# Tuning a nanobody against a bacterial transporter

The starting design is a 117-residue nanobody, and its target is a bacterial transporter, possibly just one domain of it. At the outset, the nanobody has no reliably predicted way of sitting on the target.

Target sequence: MQEQPNNPLHGVKLADILDTLVNHYGWDELGDRIKINCFNSNPTIKSSLKFLRRTPWAREKVERLYLKTIKK

Starting nanobody: EVQLVESGGGLVQPGGSLRLSCAASGGSSSLLFVGWFRQAPGKEREFVAAINTIFGSTAYADSVKGRFTISADNSKNTAYLQMNSLKPEDTAVYYCAKKFGGTYSDWGQGTLVTVSS

Predicted complex (target, then binder):
């Protein structure tokens, strides 16, 4: 995995990443693309951030989708 | 929590111009998605314009297309609404709102725009 200095998301807030994805896809489509409960059960930015900050595999999926999304 | 403050409203003659500002302070999130709405007395609040600063895309109500321009300066955490060729029917209280988590959840206090001769 890339280290911090080579991370293409260095300096990008996780909250802004998630807000961008929610605005682009909506919670329904986001939950279809990334199968985690916080996107499907009463989803909010706050609850999702809490989960992603403690769940590296989920955060990685979200970050990867973000990079794919902004390159279009 | 974010606080939004509109400014730049006032009295202007038909055909005139005004530039509204929406400055954000506090809160943990940038002004990534911002909209302007307006409400004339006795009427429902209506959409005016929105900007997505990630993709640089904008949307406008049909009644203001070609006359109003929304923009943002992320370094100042401020959004703008340039209003040209103003008409009496543009008279309203103008509100900016931040879209967060898919909904417009943070609103300013409003700034009054009056267009009359």
């Amino acid at each position: 995995m890339q280290e911090q200095p080579n991370n293409p998301l260095h300096g990008v807030k996780l909250a802004d990443i998630l807000d961008t994805l929610v605005n682009h896809y909506g919670w329904d489509e986001l939950g279809d693309r990334i199968k985690i409960n916080c996107f499907n059960s009463n989803p909010t930015i706050k609850s999702s951030l809490k989960f992603l900050r403690r769940t590296p595999w989920a955060r990685e999926k979200v970050e990867r989708l973000y990079l794919k999304t902004i390159k279009k | 929590e974010v606080q939004l403050v509109e400014s730049g409203g006032g009295l202007v003659q038909p055909g005139g111009s005004l530039r509204l500002s929406c400055a954000a302070s506090g809160g943990s999130s940038s002004l990534l998605f911002v909209g302007w709405f307006r409400q004339a007395p006795g009427k429902e609040r209506e959409f005016v314009a929105a900007i997505n600063t990630i993709f640089g895309s904008t949307a406008y109500a049909d009644s203001v297309k070609g006359r109003f321009t929304i923009s943002a300066d992320n370094s100042k955490n401020t959004a703008y609404l340039q209003m040209n060729s103003l008409k009496p029917e543009d008279t309203a209280v103008y509100y900016c709102a931040k879209k967060f988590g898919g909904t417009y959840s943070d609103w300013g206090q409003g700034t009054l725009v009056t267009v009359s001769s």

Nothing here was tested at the bench: all structures and effects on binding come from a model. Residues are numbered straight along each chain, without an antibody numbering scheme. Each step swaps residues in the nanobody's binding loops, CDR1 to CDR3, and is compared with the parent sequence, the best design up to that point.

## Step 1: F55N

The nanobody's F55, in CDR2, has no assignable contacts. With a small polar amide replacing its ring, how does the variant fare against the parent sequence?

Prediction: It fares worse.

The pose remains uncertain. Losing a hydrophobic surface may matter, but no contacts confirm this.

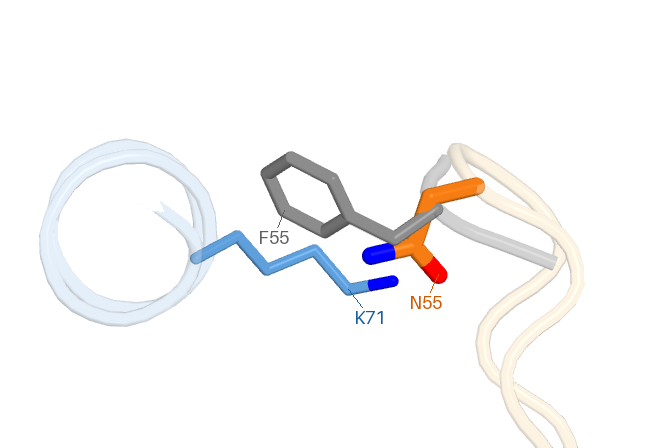
F55N near target K71, with the old binder laid onto the new pose, the old side chain in gray, the new one in orange and target residues in blue. In every panel, a dashed line is a polar contact in that particular model; a bond that most other predictions lack is treated as absent in the text.

## Step 2: F55S

The same unplaced phenylalanine becomes serine, which is smaller still. Would you expect this to destabilise the complex?

Prediction: Yes, the complex is likely destabilised.

Again no dependable pose emerges. Two polar replacements have fallen short, hinting that position 55 prefers a greasy side chain.

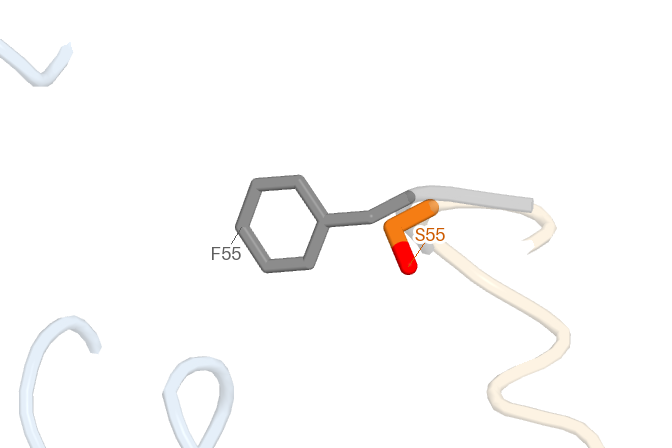
F55S, with the old binder laid onto the new pose and no target residue close enough to draw.

## Step 3: F33R

F33, in the nanobody's CDR1, also has no known partner. Is a variant with a long, positively charged arginine here predicted to bind more strongly?

Prediction: No, it appears to bind more weakly.

The model cannot place this variant with confidence, so the cause stays open.

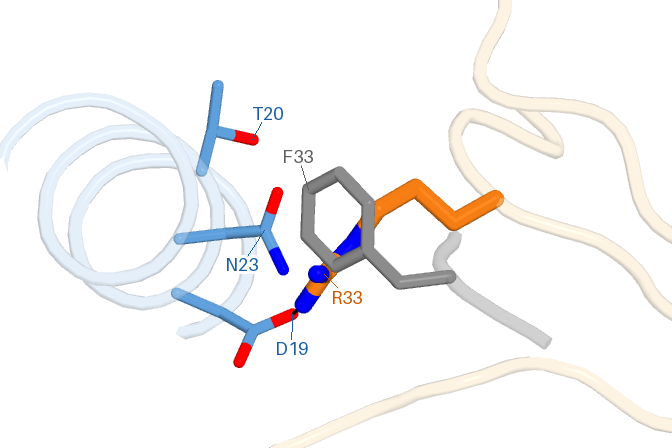
F33R with target D19, T20 and N23.

## Step 4: F33E

Now F33 takes the opposite charge, as glutamate. Is binding impaired?

Prediction: Yes, it is expected to be impaired.

The pose is still unresolved. Since both charges do worse, the loss of the nonpolar ring may matter more than the sign of the charge.

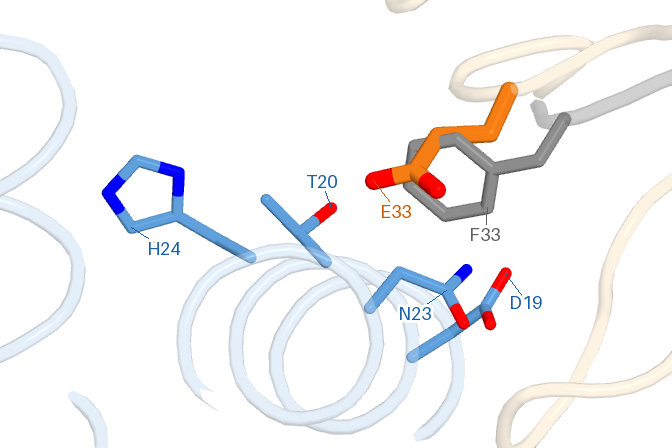
F33E with target D19, T20, N23 and H24.

## Step 5: G101F

G101, in the nanobody's CDR3, has no established contacts. With a bulky phenylalanine there, is binding tightened or loosened?

Prediction: Loosened, by the look of the model.

No trustworthy pose appears. Glycine allows turns and close approaches that a large side chain could obstruct.

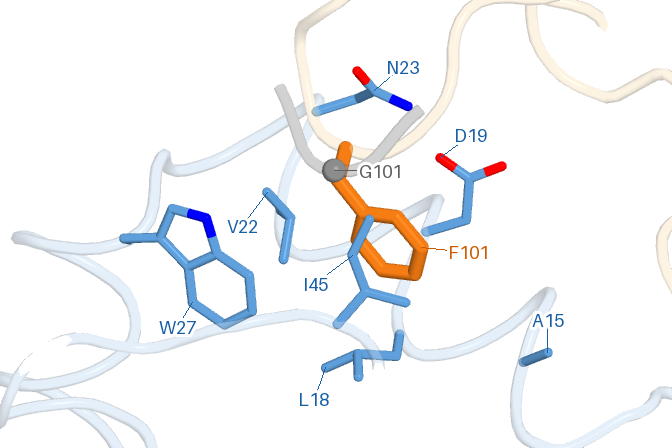
G101F with nearby target residues including D19, V22, N23, W27 and I45.

## Step 6: S29L/F33M/K99I/G102Q

These four nanobody residues, two in CDR1 and two in CDR3, have no defined contacts. The swaps add aliphatic bulk, remove a ring and a charge, and replace a glycine. How does the combination compare with the parent sequence?

Prediction: It comes out worse.

The placement stays uncertain, and no single swap can be blamed.

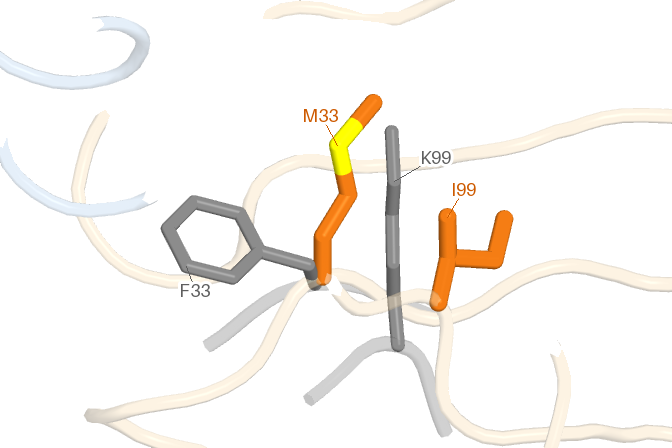
F33M and K99I, with the old binder laid onto the new pose and no target residue close enough to draw.

## Step 7: F33W

F33, still without an assigned partner, becomes the larger aromatic tryptophan. Would this destabilise the complex?

Prediction: Yes, destabilisation is likely.

There is no firm pose to inspect, but aromatic character alone seems insufficient at this position.

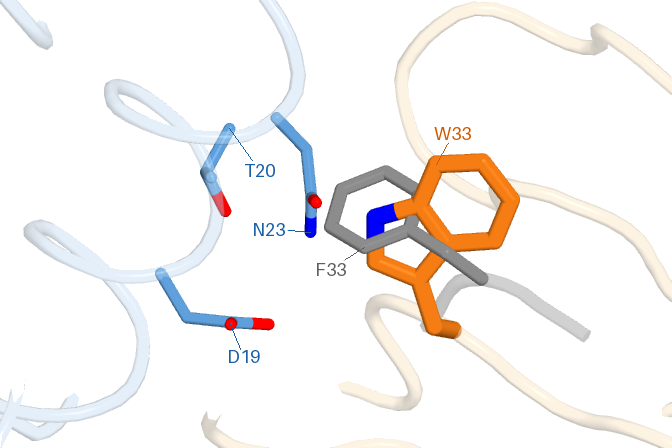
F33W with target D19, T20 and N23.

## Step 8: L32N

The nanobody's L32, in CDR1, has no identifiable contacts. Asparagine is similar in size but polar. Is this variant predicted to bind more strongly?

Prediction: Yes, it appears to bind more strongly.

The nanobody now has a pose clear enough to read, though N32 itself makes no consistent contact with the target. Its contacts therefore don't explain the gain; perhaps a polar residue suits the loop's surroundings better. L32N joins the parent sequence.

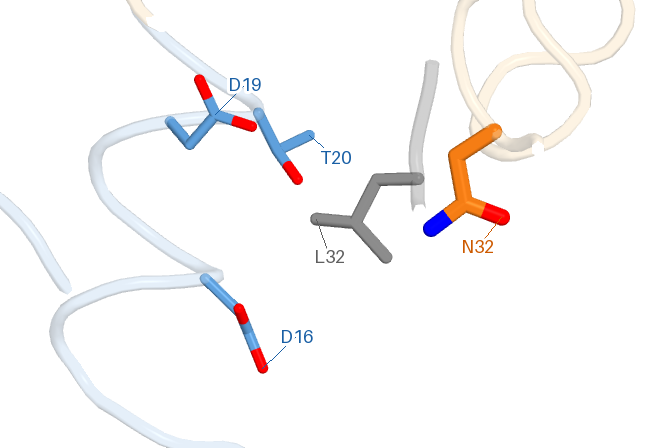
L32N with target D16, D19 and T20.

## Step 9: G102N

In the new parent sequence, the backbone of G102 in CDR3 hydrogen-bonds to target N23. Does adding an asparagine side chain impair binding?

Prediction: Yes, modelled binding suffers.

The pose becomes uncertain again. A side chain may crowd this close approach or disfavor the backbone shape that the bond requires.

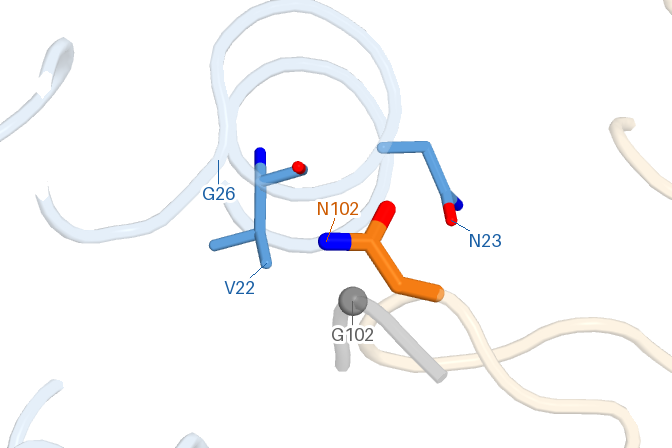
G102N with target V22, N23 and G26.

## Step 10: F33Y

The nanobody's F33 now rests against target T20 and N23. Tyrosine adds just a hydroxyl to the ring. Is binding tightened or loosened?

Prediction: It looks loosened in the model.

The defined pose is lost. Together with the earlier swaps, this suggests a snug spot with little tolerance for extra size or polarity.

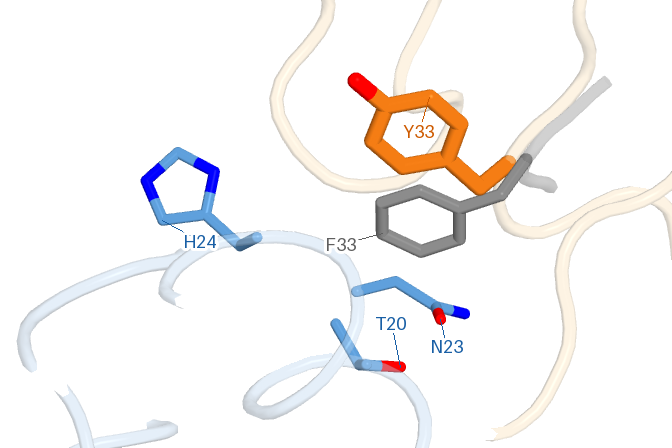
F33Y with target T20, N23 and H24.

## Step 11: S28G/S29G/F55I/F100Y

The nanobody's S28 and S29, in CDR1, have no lasting target contacts. F55 lies against target T20, H24, T69 and I70, while F100, in CDR3, leans on target D19 and I45. How does the variant with all four swaps fare?

Prediction: It fares better.

Neither glycine holds a contact. I55 keeps T20, H24 and T69 but gives up I70, and Y100 retains both partners. Isoleucine preserves the hydrophobic character that asparagine and serine lacked, though the gain cannot be credited to any one swap. All four enter the parent sequence.

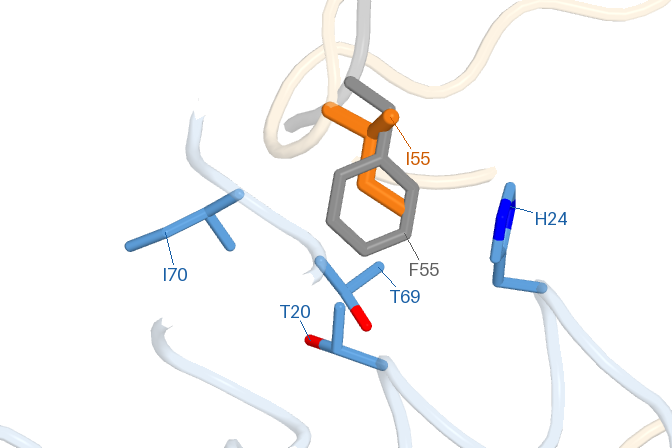
F55I with target T20, H24, T69 and I70.

## Step 12: F33K

F33 still sits against target T20 and N23. Would you expect a flexible, positively charged lysine to destabilise the complex?

Prediction: Yes, the complex is likely destabilised, and by a wide margin.

The model no longer settles on a pose. Lysine probably cannot reproduce the ring's flat packing surface, and its charge would be costly to bury.

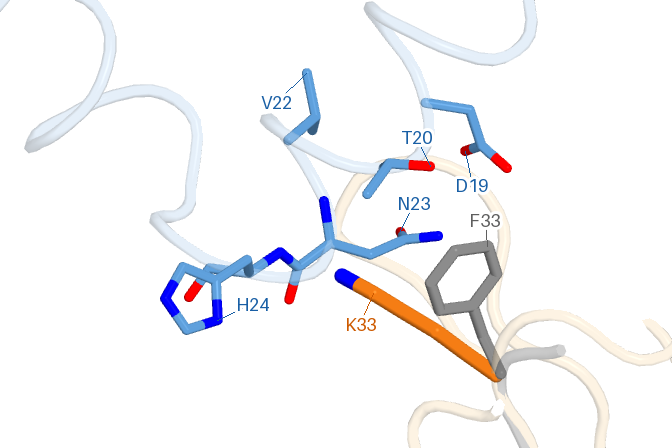
F33K laid onto the earlier design's pose, with target D19, T20, V22, N23 and H24.

## Step 13: Y100G

The nanobody's Y100 covers target D19 and I45. With its side chain removed, is the variant predicted to bind more strongly?

Prediction: No, it appears to bind much more weakly.

G100 only grazes target D19 and N23, and the nanobody's F33 loses its contact with target T20. The ring likely supplies important packing and may also steady the neighboring loop.

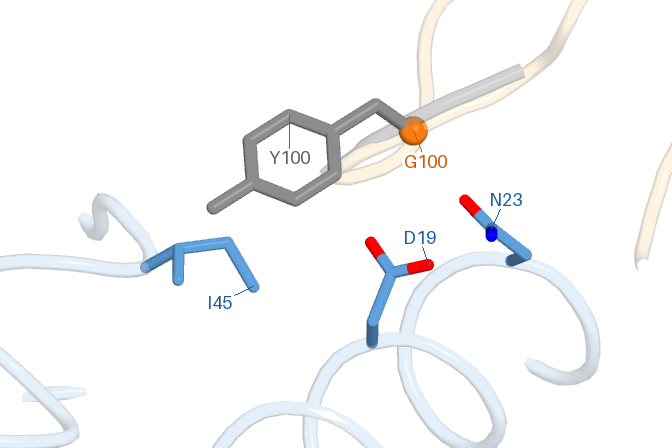
Y100G with target D19, N23 and I45.

## Step 14: Y100H

Y100, with the same two partners, now becomes histidine, a smaller and more polar ring. Is binding impaired?

Prediction: Yes, it is computed to be impaired.

H100 packs against target D19 and gains a hydrogen bond to it, but no longer reaches I45. The bond apparently cannot repay the lost hydrophobic contact, which both phenylalanine and tyrosine make.

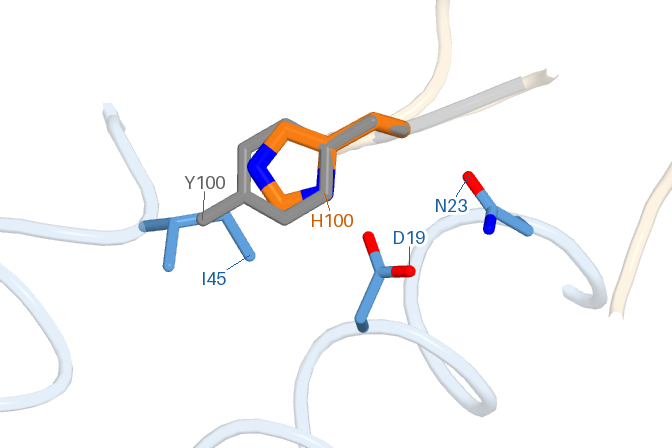
Y100H with target D19, N23 and I45.

## Step 15: N52G

The nanobody's N52, in CDR2, just brushes target H24. With glycine in its place, is binding tightened or loosened?

Prediction: Tightened, going by the model.

G52 has no stable target contact, but the interface shifts elsewhere. The nanobody's N32 now hydrogen-bonds to target T20 and N23, while its F33 lets go of T20. Removing a marginal side chain may let the loops settle so that N32 reaches the target. N52G joins the parent sequence.

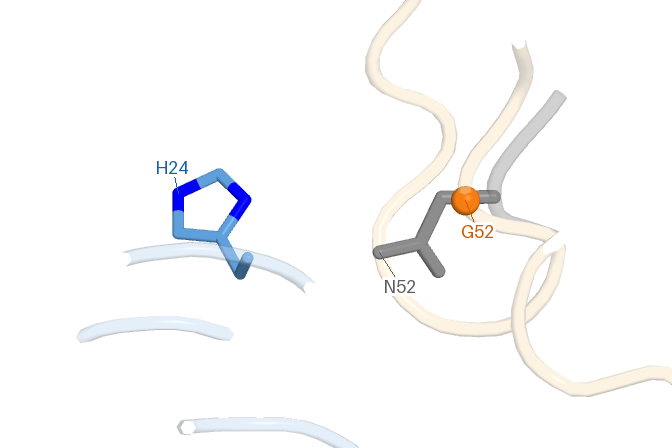
N52G with target H24.

## Step 16: N32K

N32 now makes those two hydrogen bonds, to target T20 and N23. How does a variant with the longer, charged lysine compare with the parent sequence?

Prediction: It does worse.

K32 forms a salt bridge with target D16 but loses both hydrogen bonds. An ion pair competing with water may be worth less than a short amide that fits two neighbors.

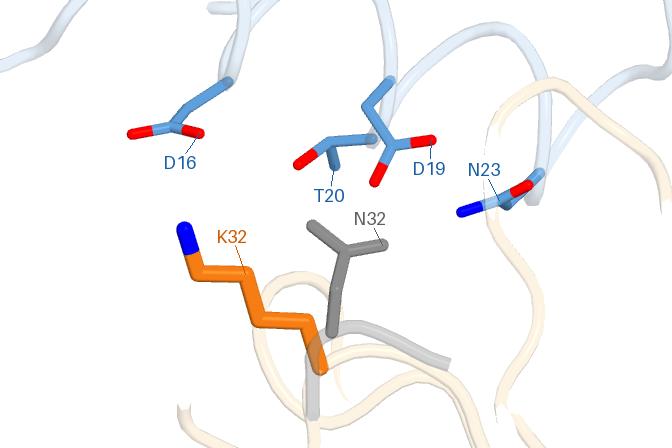
N32K with target D16, D19, T20 and N23.

## The final design

The best design overall comes from step 15 and carries S28G/S29G/L32N/N52G/F55I/F100Y. It is predicted to bind far better than the start, with moderate confidence in the modelled interface.

Final nanobody: EVQLVESGGGLVQPGGSLRLSCAASGGGGSLNFVGWFRQAPGKEREFVAAIGTIIGSTAYADSVKGRFTISADNSKNTAYLQMNSLKPEDTAVYYCAKKYGGTYSDWGQGTLVTVSS

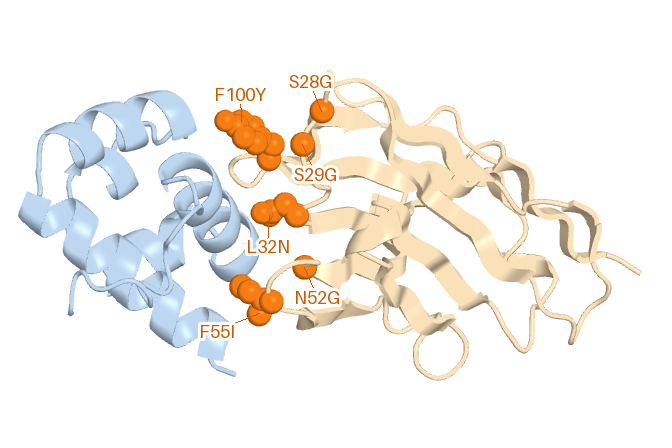
The whole final complex, with the target in pale blue, the binder in pale orange and side chains that differ from the start as orange spheres.

## What this target wants from a binder

The predictions favor a binder that covers the target's helical surface around D19, T20 and N23, extending to H24, W27, I45 and T69. Target N23 is the hub, engaged by both CDR1 and CDR3.

In CDR1, they favor asparagine at 32, hydrogen-bonding to target T20 and N23, and phenylalanine at 33, resting on N23. In CDR2, the hydrophobic I54 and I55 lie against target T20, with I55 also reaching H24 and T69. Glycine is preferred to asparagine at 52, apparently to make room.

In CDR3, position 100 calls for a ring that spans target D19 and I45, as tyrosine and phenylalanine do. Backbone hydrogen bonds do much of the rest: the nanobody's K99 and G102 bond to target N23, and its G101 to target D19 and W27.

The predictions disfavor charged residues or larger rings at 33, small polar residues at 55, and added bulk at 101 or 102, though several of those comparisons lacked a reliable pose. They also argue against trading the packing at 100 or the hydrogen bonds at 32 for a single new polar contact.